Q: The target is a putative nucleotidyltransferase from Halanaerobium: MSKKYPLLFKDSKKEEKEKRRQEALTKAKEAAKVLKEKYKAEKVVLFGSVLDQDRFYLRSDVDLAVFGLKDELFYKAYAEVMNILSGFEVDLLDYKECRESFKKEIKERGVEL

The starting antibody Fv, numbered sequentially along its heavy (H:) and light (L:) chains, is: VH: QVQLQESGPGLVKPSETLSLTCTVSGFSASDYTMHWVRQAPGKGLEWLGVIADASNAFYNTPFTSRLTISVDTSKNQFSLKLSSVTAADTAVYYCARPEGLYLEHWGQGTLVTVSS VL: EIVLTQSPDFQSVTPKEKVTITCRASQSVRENLHWYQQKPDQSPKLLIKHADKLVSGIPSRFSGSGSGTDFTLTINSLEAEDAATYYCQQSLRLPLTFGQGTKLEIK

Predicted complex (target, then binder):
């Protein structure tokens, strides 16, 4: 119902949701820079609801896939990413351990940071 | 060969601070994170937290006000302190080193009993 | 945080039987689910990593399957030494969480 008539059903938290989504995008880019520069990841891909303002809510997760991260560095990197994205729940996925169908989804629907 | 050895007091009085060390060999404490897990008698495994480096640790929510995990790389030692203990903190305490996303190496555990 | 619920809590089994243990996650963990064995008075021992990858040195009678929210550990032909408590653990998100455990006993 509200999707059909957005102007008639003003979401009183719409500005707050979009501000939070923009904060998540900015912090995700910062996290990606750290993952690539400090932890030598080959690339970082953002995916999931954060890419879609209609799907991103105040409690939504931030989903990142990391490529080429050494196994022994994973929890060090994750802890630092969570600090950068303080205030958000963060899923950090090790791309090489994903199943092929999900690898395709990440590559096709994700945004490289 | 990777080895982890917990040590601690065995018995701690209520309201005091529980202090444990995990001494490691076969790798450098500076190269790996360390996780702490505990298990109350007859109960399941409970994850306490992880230490990434001297300034960076993440604690499970119930413990954020009472738990400190630290590392001394010069001694190849990780440490855990849990303040204001009660009988509910009686458990076997483990340190565990990850290999990627899973905890492949575990110490043998040390029992800490909280009792008057 | 992600809650893992195992089933059953307890099972008494006959040697040589096939045993299945399930783990259900409160939200998708994709393939980030690992299985541990813990014998009495011992530390947990990793059996299966990433849902279905057998750890080197673990007998081939152990296997894992699943993705998303539903996972299974299978012991194809139970041996007496497999009497233990089994835990699933997710690694998608901090805090890490374990299932409540499944205790297997030999009849």

A: Every structure and effect on binding discussed here is a computed prediction, not a measurement.

Q: What does H:Ala52→Trp do in the first round?

A: It is predicted to weaken binding. The CDR-H2 alanine rests against target Lys76 and hydrogen-bonds to it through the backbone. Tryptophan yields no reliable bound model, perhaps because its bulk prevents that close approach.

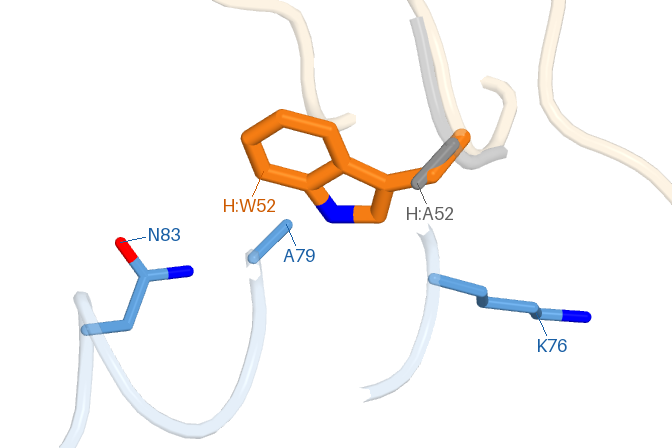
H:Ala52→Trp, with the old side chain gray, the new one orange, and target Lys76, Ala79 and Asn83 blue. Throughout, dashed lines are the polar contacts of just the one model drawn; the description keeps to bonds found in a majority of the models.

Q: And H:His35→Trp?

A: This substitution is predicted to impair binding. The CDR-H1 histidine lies against target Tyr75. With tryptophan the antibody cannot be placed confidently, so crowding by the larger ring is only an inference.

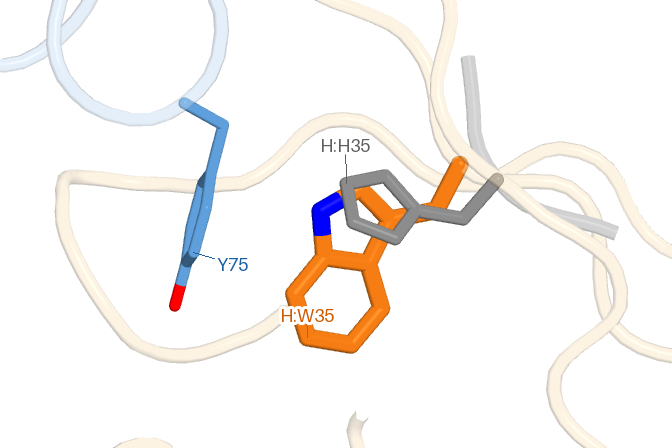
H:His35→Trp beside target Tyr75.

Q: What about reversing a charge with L:Glu31→Arg?

A: Binding is predicted to weaken. In CDR-L1, the glutamate forms a salt bridge with target Arg99. The variant's placement is uncertain, but an arginine here would plausibly repel that partner.

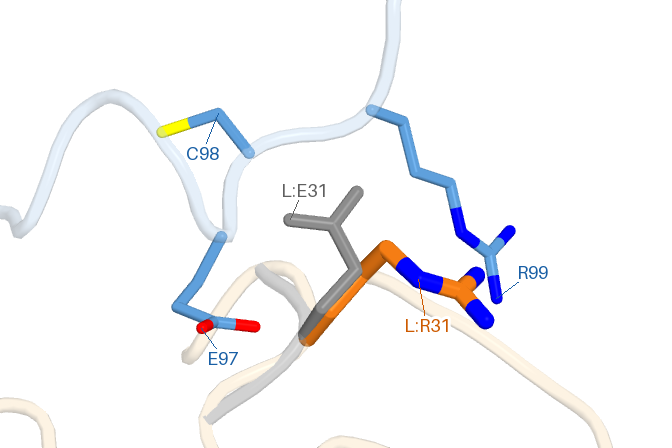
L:Glu31→Arg, overlaid on the earlier design's pose, with target Glu97, Cys98 and Arg99.

Q: How does L:Arg93→Ala fare?

A: It is predicted to impair binding. This CDR-L3 arginine makes salt bridges to target Asp61, Glu89 and Asp91. Alanine has neither the charge nor the reach for that acidic cluster, and no dependable complex emerges.

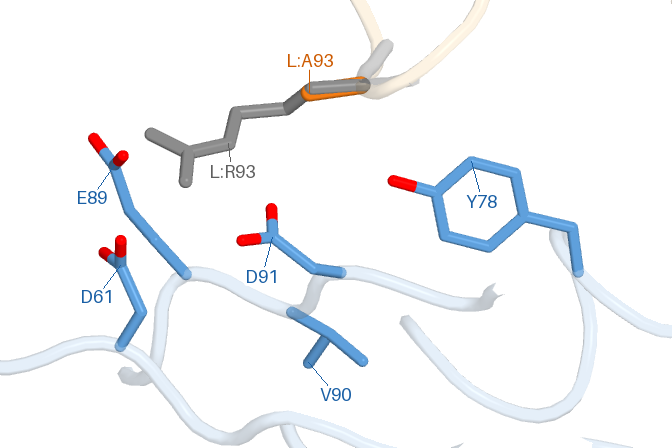
L:Arg93→Ala, overlaid on the earlier design's pose, with target Asp61, Tyr78, Glu89, Val90 and Asp91.

Q: What happens with H:Gly100→Leu?

A: Leucine is predicted to weaken binding, so the starting design remains the template, the best so far. The CDR-H3 glycine only grazes target Asp71 and Tyr75. The variant has no clear bound arrangement; the loop may need glycine's small size or flexibility.

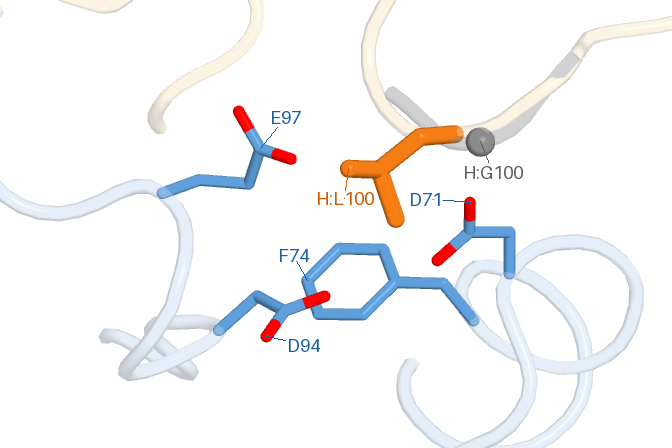
H:Gly100→Leu with target Asp71, Phe74, Asp94 and Glu97.

Q: And next door, H:Leu101→Ser?

A: This is predicted to strengthen binding greatly, and the variant becomes the template. Like leucine, serine touches target Phe74 and makes a backbone hydrogen bond to target Tyr75. Elsewhere, L:Glu31 loses its salt bridge and H:Glu99 approaches the similarly charged target Asp71. These contacts do not explain the gain, though a small polar residue may fit the loop better.

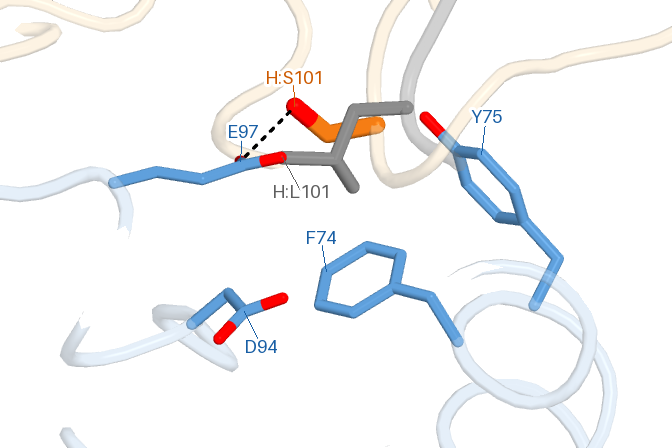
H:Leu101→Ser with target Phe74, Tyr75, Asp94 and Glu97.

Q: On that template, what does H:Thr33→Trp do?

A: It is predicted to impair binding severely. The CDR-H1 threonine sits against target Tyr75 and Lys76, probably leaving too little room for an indole ring. No trustworthy model of the complex results.

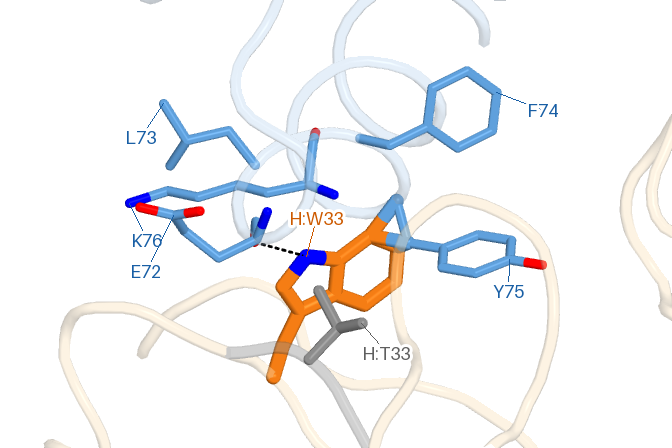
H:Thr33→Trp with target Glu72, Leu73, Phe74, Tyr75 and Lys76.

Q: What about removing a hydroxyl with H:Tyr32→Phe?

A: Predicted binding is about the same, and the template keeps tyrosine. Either ring at this CDR-H1 position leans on target Glu72, suggesting that the hydroxyl adds little.

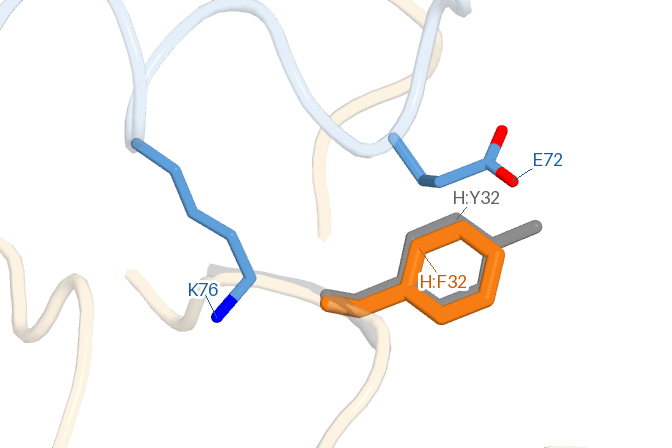
H:Tyr32→Phe with target Glu72 and Lys76.

Q: How does the round with L:His50→Asn go?

A: It leaves predicted binding essentially unchanged and is not carried forward. The CDR-L2 histidine touches target Glu97 and hydrogen-bonds to it. Asparagine loses the packing but keeps a hydrogen bond, which may be enough.

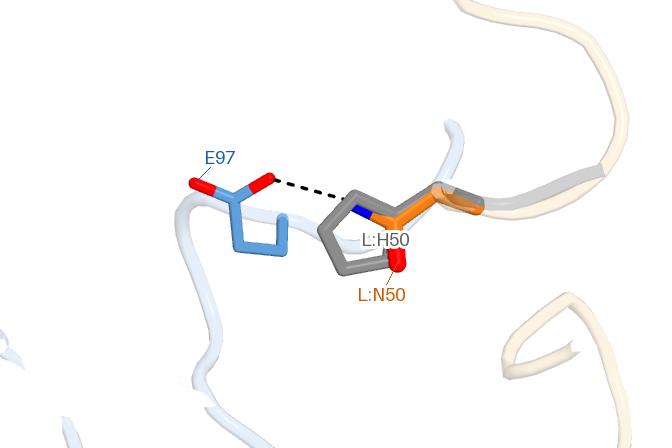
L:His50→Asn beside target Glu97.

Q: And L:Arg93→Tyr?

A: Binding is predicted to weaken sharply. In this template the arginine pairs with target Asp61 and Asp91, whereas the tyrosine variant has no convincing placement. Since both alanine and tyrosine fall short, positive charge seems to matter more than bulk.

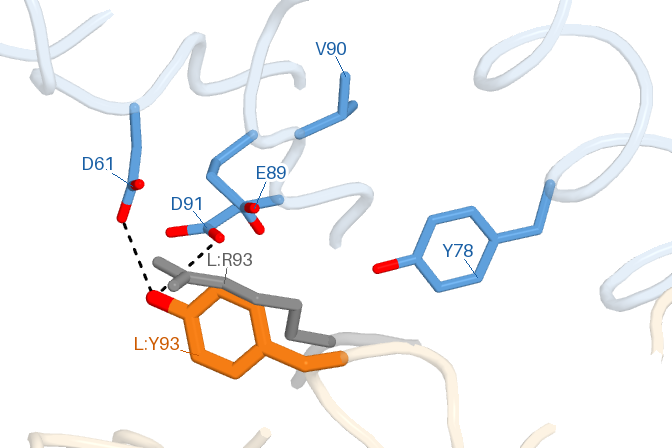
L:Arg93→Tyr with target Asp61, Tyr78, Glu89, Val90 and Asp91.

Q: What comes of H:Gly100→Tyr?

A: It is predicted to impair binding greatly. Where glycine skims the surface, tyrosine presses against target Asp71, Phe74, Asp94 and Glu97, and hydrogen-bonds to the backbone of target Asp94. L:Arg30 also gains a salt bridge to target Asp91. These contacts look helpful and leave the loss unexplained; as with leucine, a large side chain may strain the loop.

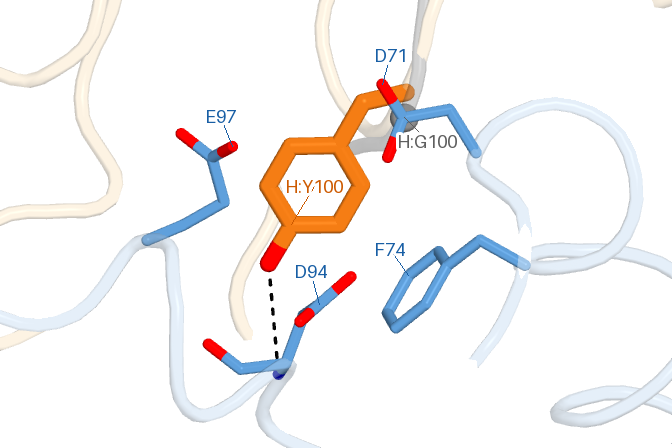
H:Gly100→Tyr with target Asp71, Phe74, Asp94 and Glu97.

Q: What does H:Tyr32→Lys do?

A: Lysine is predicted to weaken binding substantially. It still touches target Glu72 but forms no salt bridge, and H:Ser30 loses its backbone hydrogen bond to target Lys76. Given that phenylalanine is tolerated, an aromatic ring may help hold CDR-H1 in position.

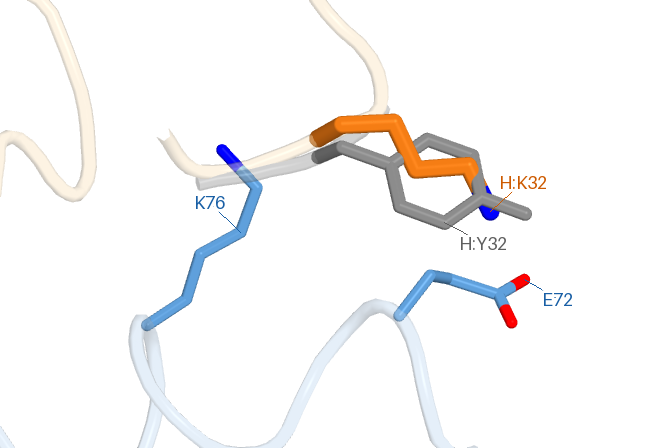
H:Tyr32→Lys with target Glu72 and Lys76.

Q: How about H:His35→Phe?

A: This is predicted to impair binding heavily, although phenylalanine also meets target Tyr75. H:Ser101 shifts from target Phe74 to Tyr75, while H:Asp53 gains a salt bridge to target Lys38 but nears the acidic target Glu80. Together with the tryptophan result, this suggests that histidine's compact, polar ring suits the site.

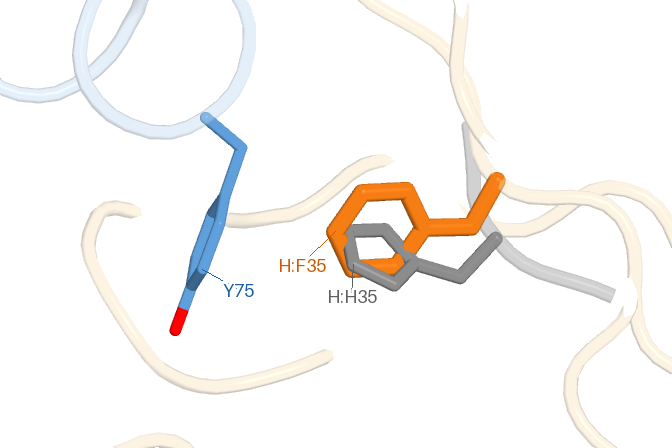
H:His35→Phe beside target Tyr75.

Q: What follows from L:Glu31→Asp?

A: It is predicted to improve binding and joins the template. Aspartate keeps glutamate's hydrogen bond to the backbone of target Arg99 and trades contact with target Cys98 for Phe102. L:Arg30 gains a salt bridge to target Glu105, and L:Ser67 reaches target Phe102. L:Lys53 gains a hydrogen bond to the backbone of target Glu97, while L:His50 loses its bond to that residue. The shorter acid may let the light chain settle more snugly.

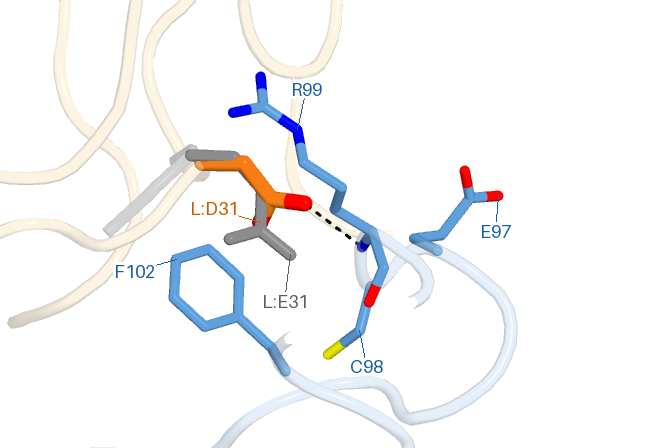
L:Glu31→Asp with target Glu97, Cys98, Arg99 and Phe102.

Q: And H:Thr33→Ser?

A: Serine is predicted to strengthen binding, and it is carried forward. It only brushes target Glu72, Tyr75 and Lys76, where threonine packs against the latter two. H:Phe58 gains contact with target Ala79, and L:Arg93 regains its salt bridge to target Glu89, though H:Ala52, L:Leu92 and L:Leu94 each lose some packing. A preference for small residues here would also account for the tryptophan result.

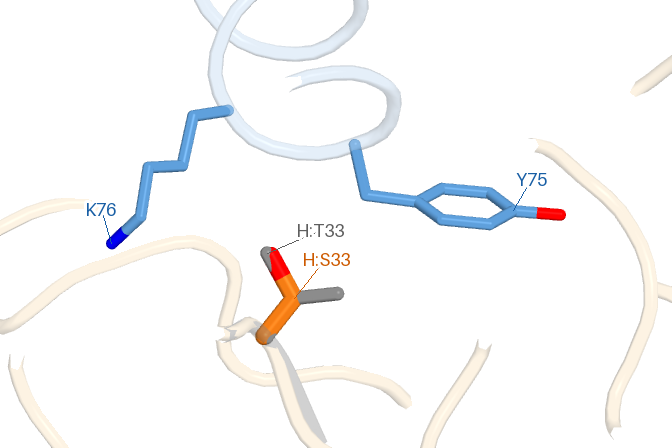
H:Thr33→Ser with target Tyr75 and Lys76.

Q: What does L:Leu96→Gly do?

A: Predicted binding hardly moves, so the template stays. By now this CDR-L3 leucine has only marginal contact with target Tyr75, and glycine makes no consistent contact, so there is apparently little to lose. H:Ser101 picks up target Tyr75, while H:Phe58 lets go of target Ala79.

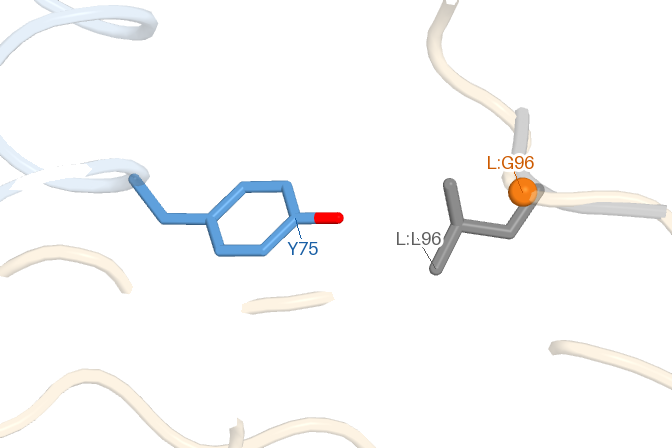
L:Leu96→Gly beside target Tyr75.

Q: Which design is best overall?

A: The one carrying H:Thr33→Ser/H:Leu101→Ser/L:Glu31→Asp. Together these are predicted to improve binding greatly over the start, with a confidently modelled interface. Its sequence is: VH: QVQLQESGPGLVKPSETLSLTCTVSGFSASDYSMHWVRQAPGKGLEWLGVIADASNAFYNTPFTSRLTISVDTSKNQFSLKLSSVTAADTAVYYCARPEGSYLEHWGQGTLVTVSS VL: EIVLTQSPDFQSVTPKEKVTITCRASQSVRDNLHWYQQKPDQSPKLLIKHADKLVSGIPSRFSGSGSGTDFTLTINSLEAEDAATYYCQQSLRLPLTFGQGTKLEIK

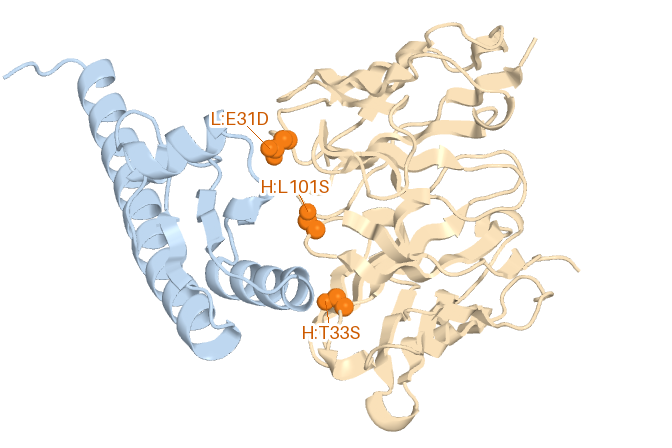
The final complex, with the target pale blue, the binder pale orange and the side chains that differ from the start as orange spheres.

Q: What does this target want from a binder?

A: On the light chain, the predictions favor matching charges: L:Arg93 at the target's Asp61, Glu89 and Asp91 cluster, and a short acid, L:Asp31, beside target Arg99 and Phe102. L:Arg30, L:Asp52 and L:Lys53 form modelled salt bridges to target Glu105, Arg99 and Glu97, respectively, though no round tests them.

Along the target helix from Asp71 to Asn83, the predictions favor small residues: H:Ser33, H:Ala52, H:Gly100 and H:Ser101. In the final model, the glycine's backbone hydrogen-bonds to that of target Asp71. Also favored are H:His35 against target Tyr75 and an aromatic ring, such as H:Tyr32, against target Glu72. L:His50 tolerates asparagine, and L:Leu96 tolerates glycine.

The predictions argue against enlarging those small residues, replacing H:His35 with a bigger ring, removing the charge of L:Arg93, or putting a positive charge in place of L:Asp31 or H:Tyr32. Added contacts alone do not ensure stronger predicted binding: every substitution carried forward makes a side chain smaller.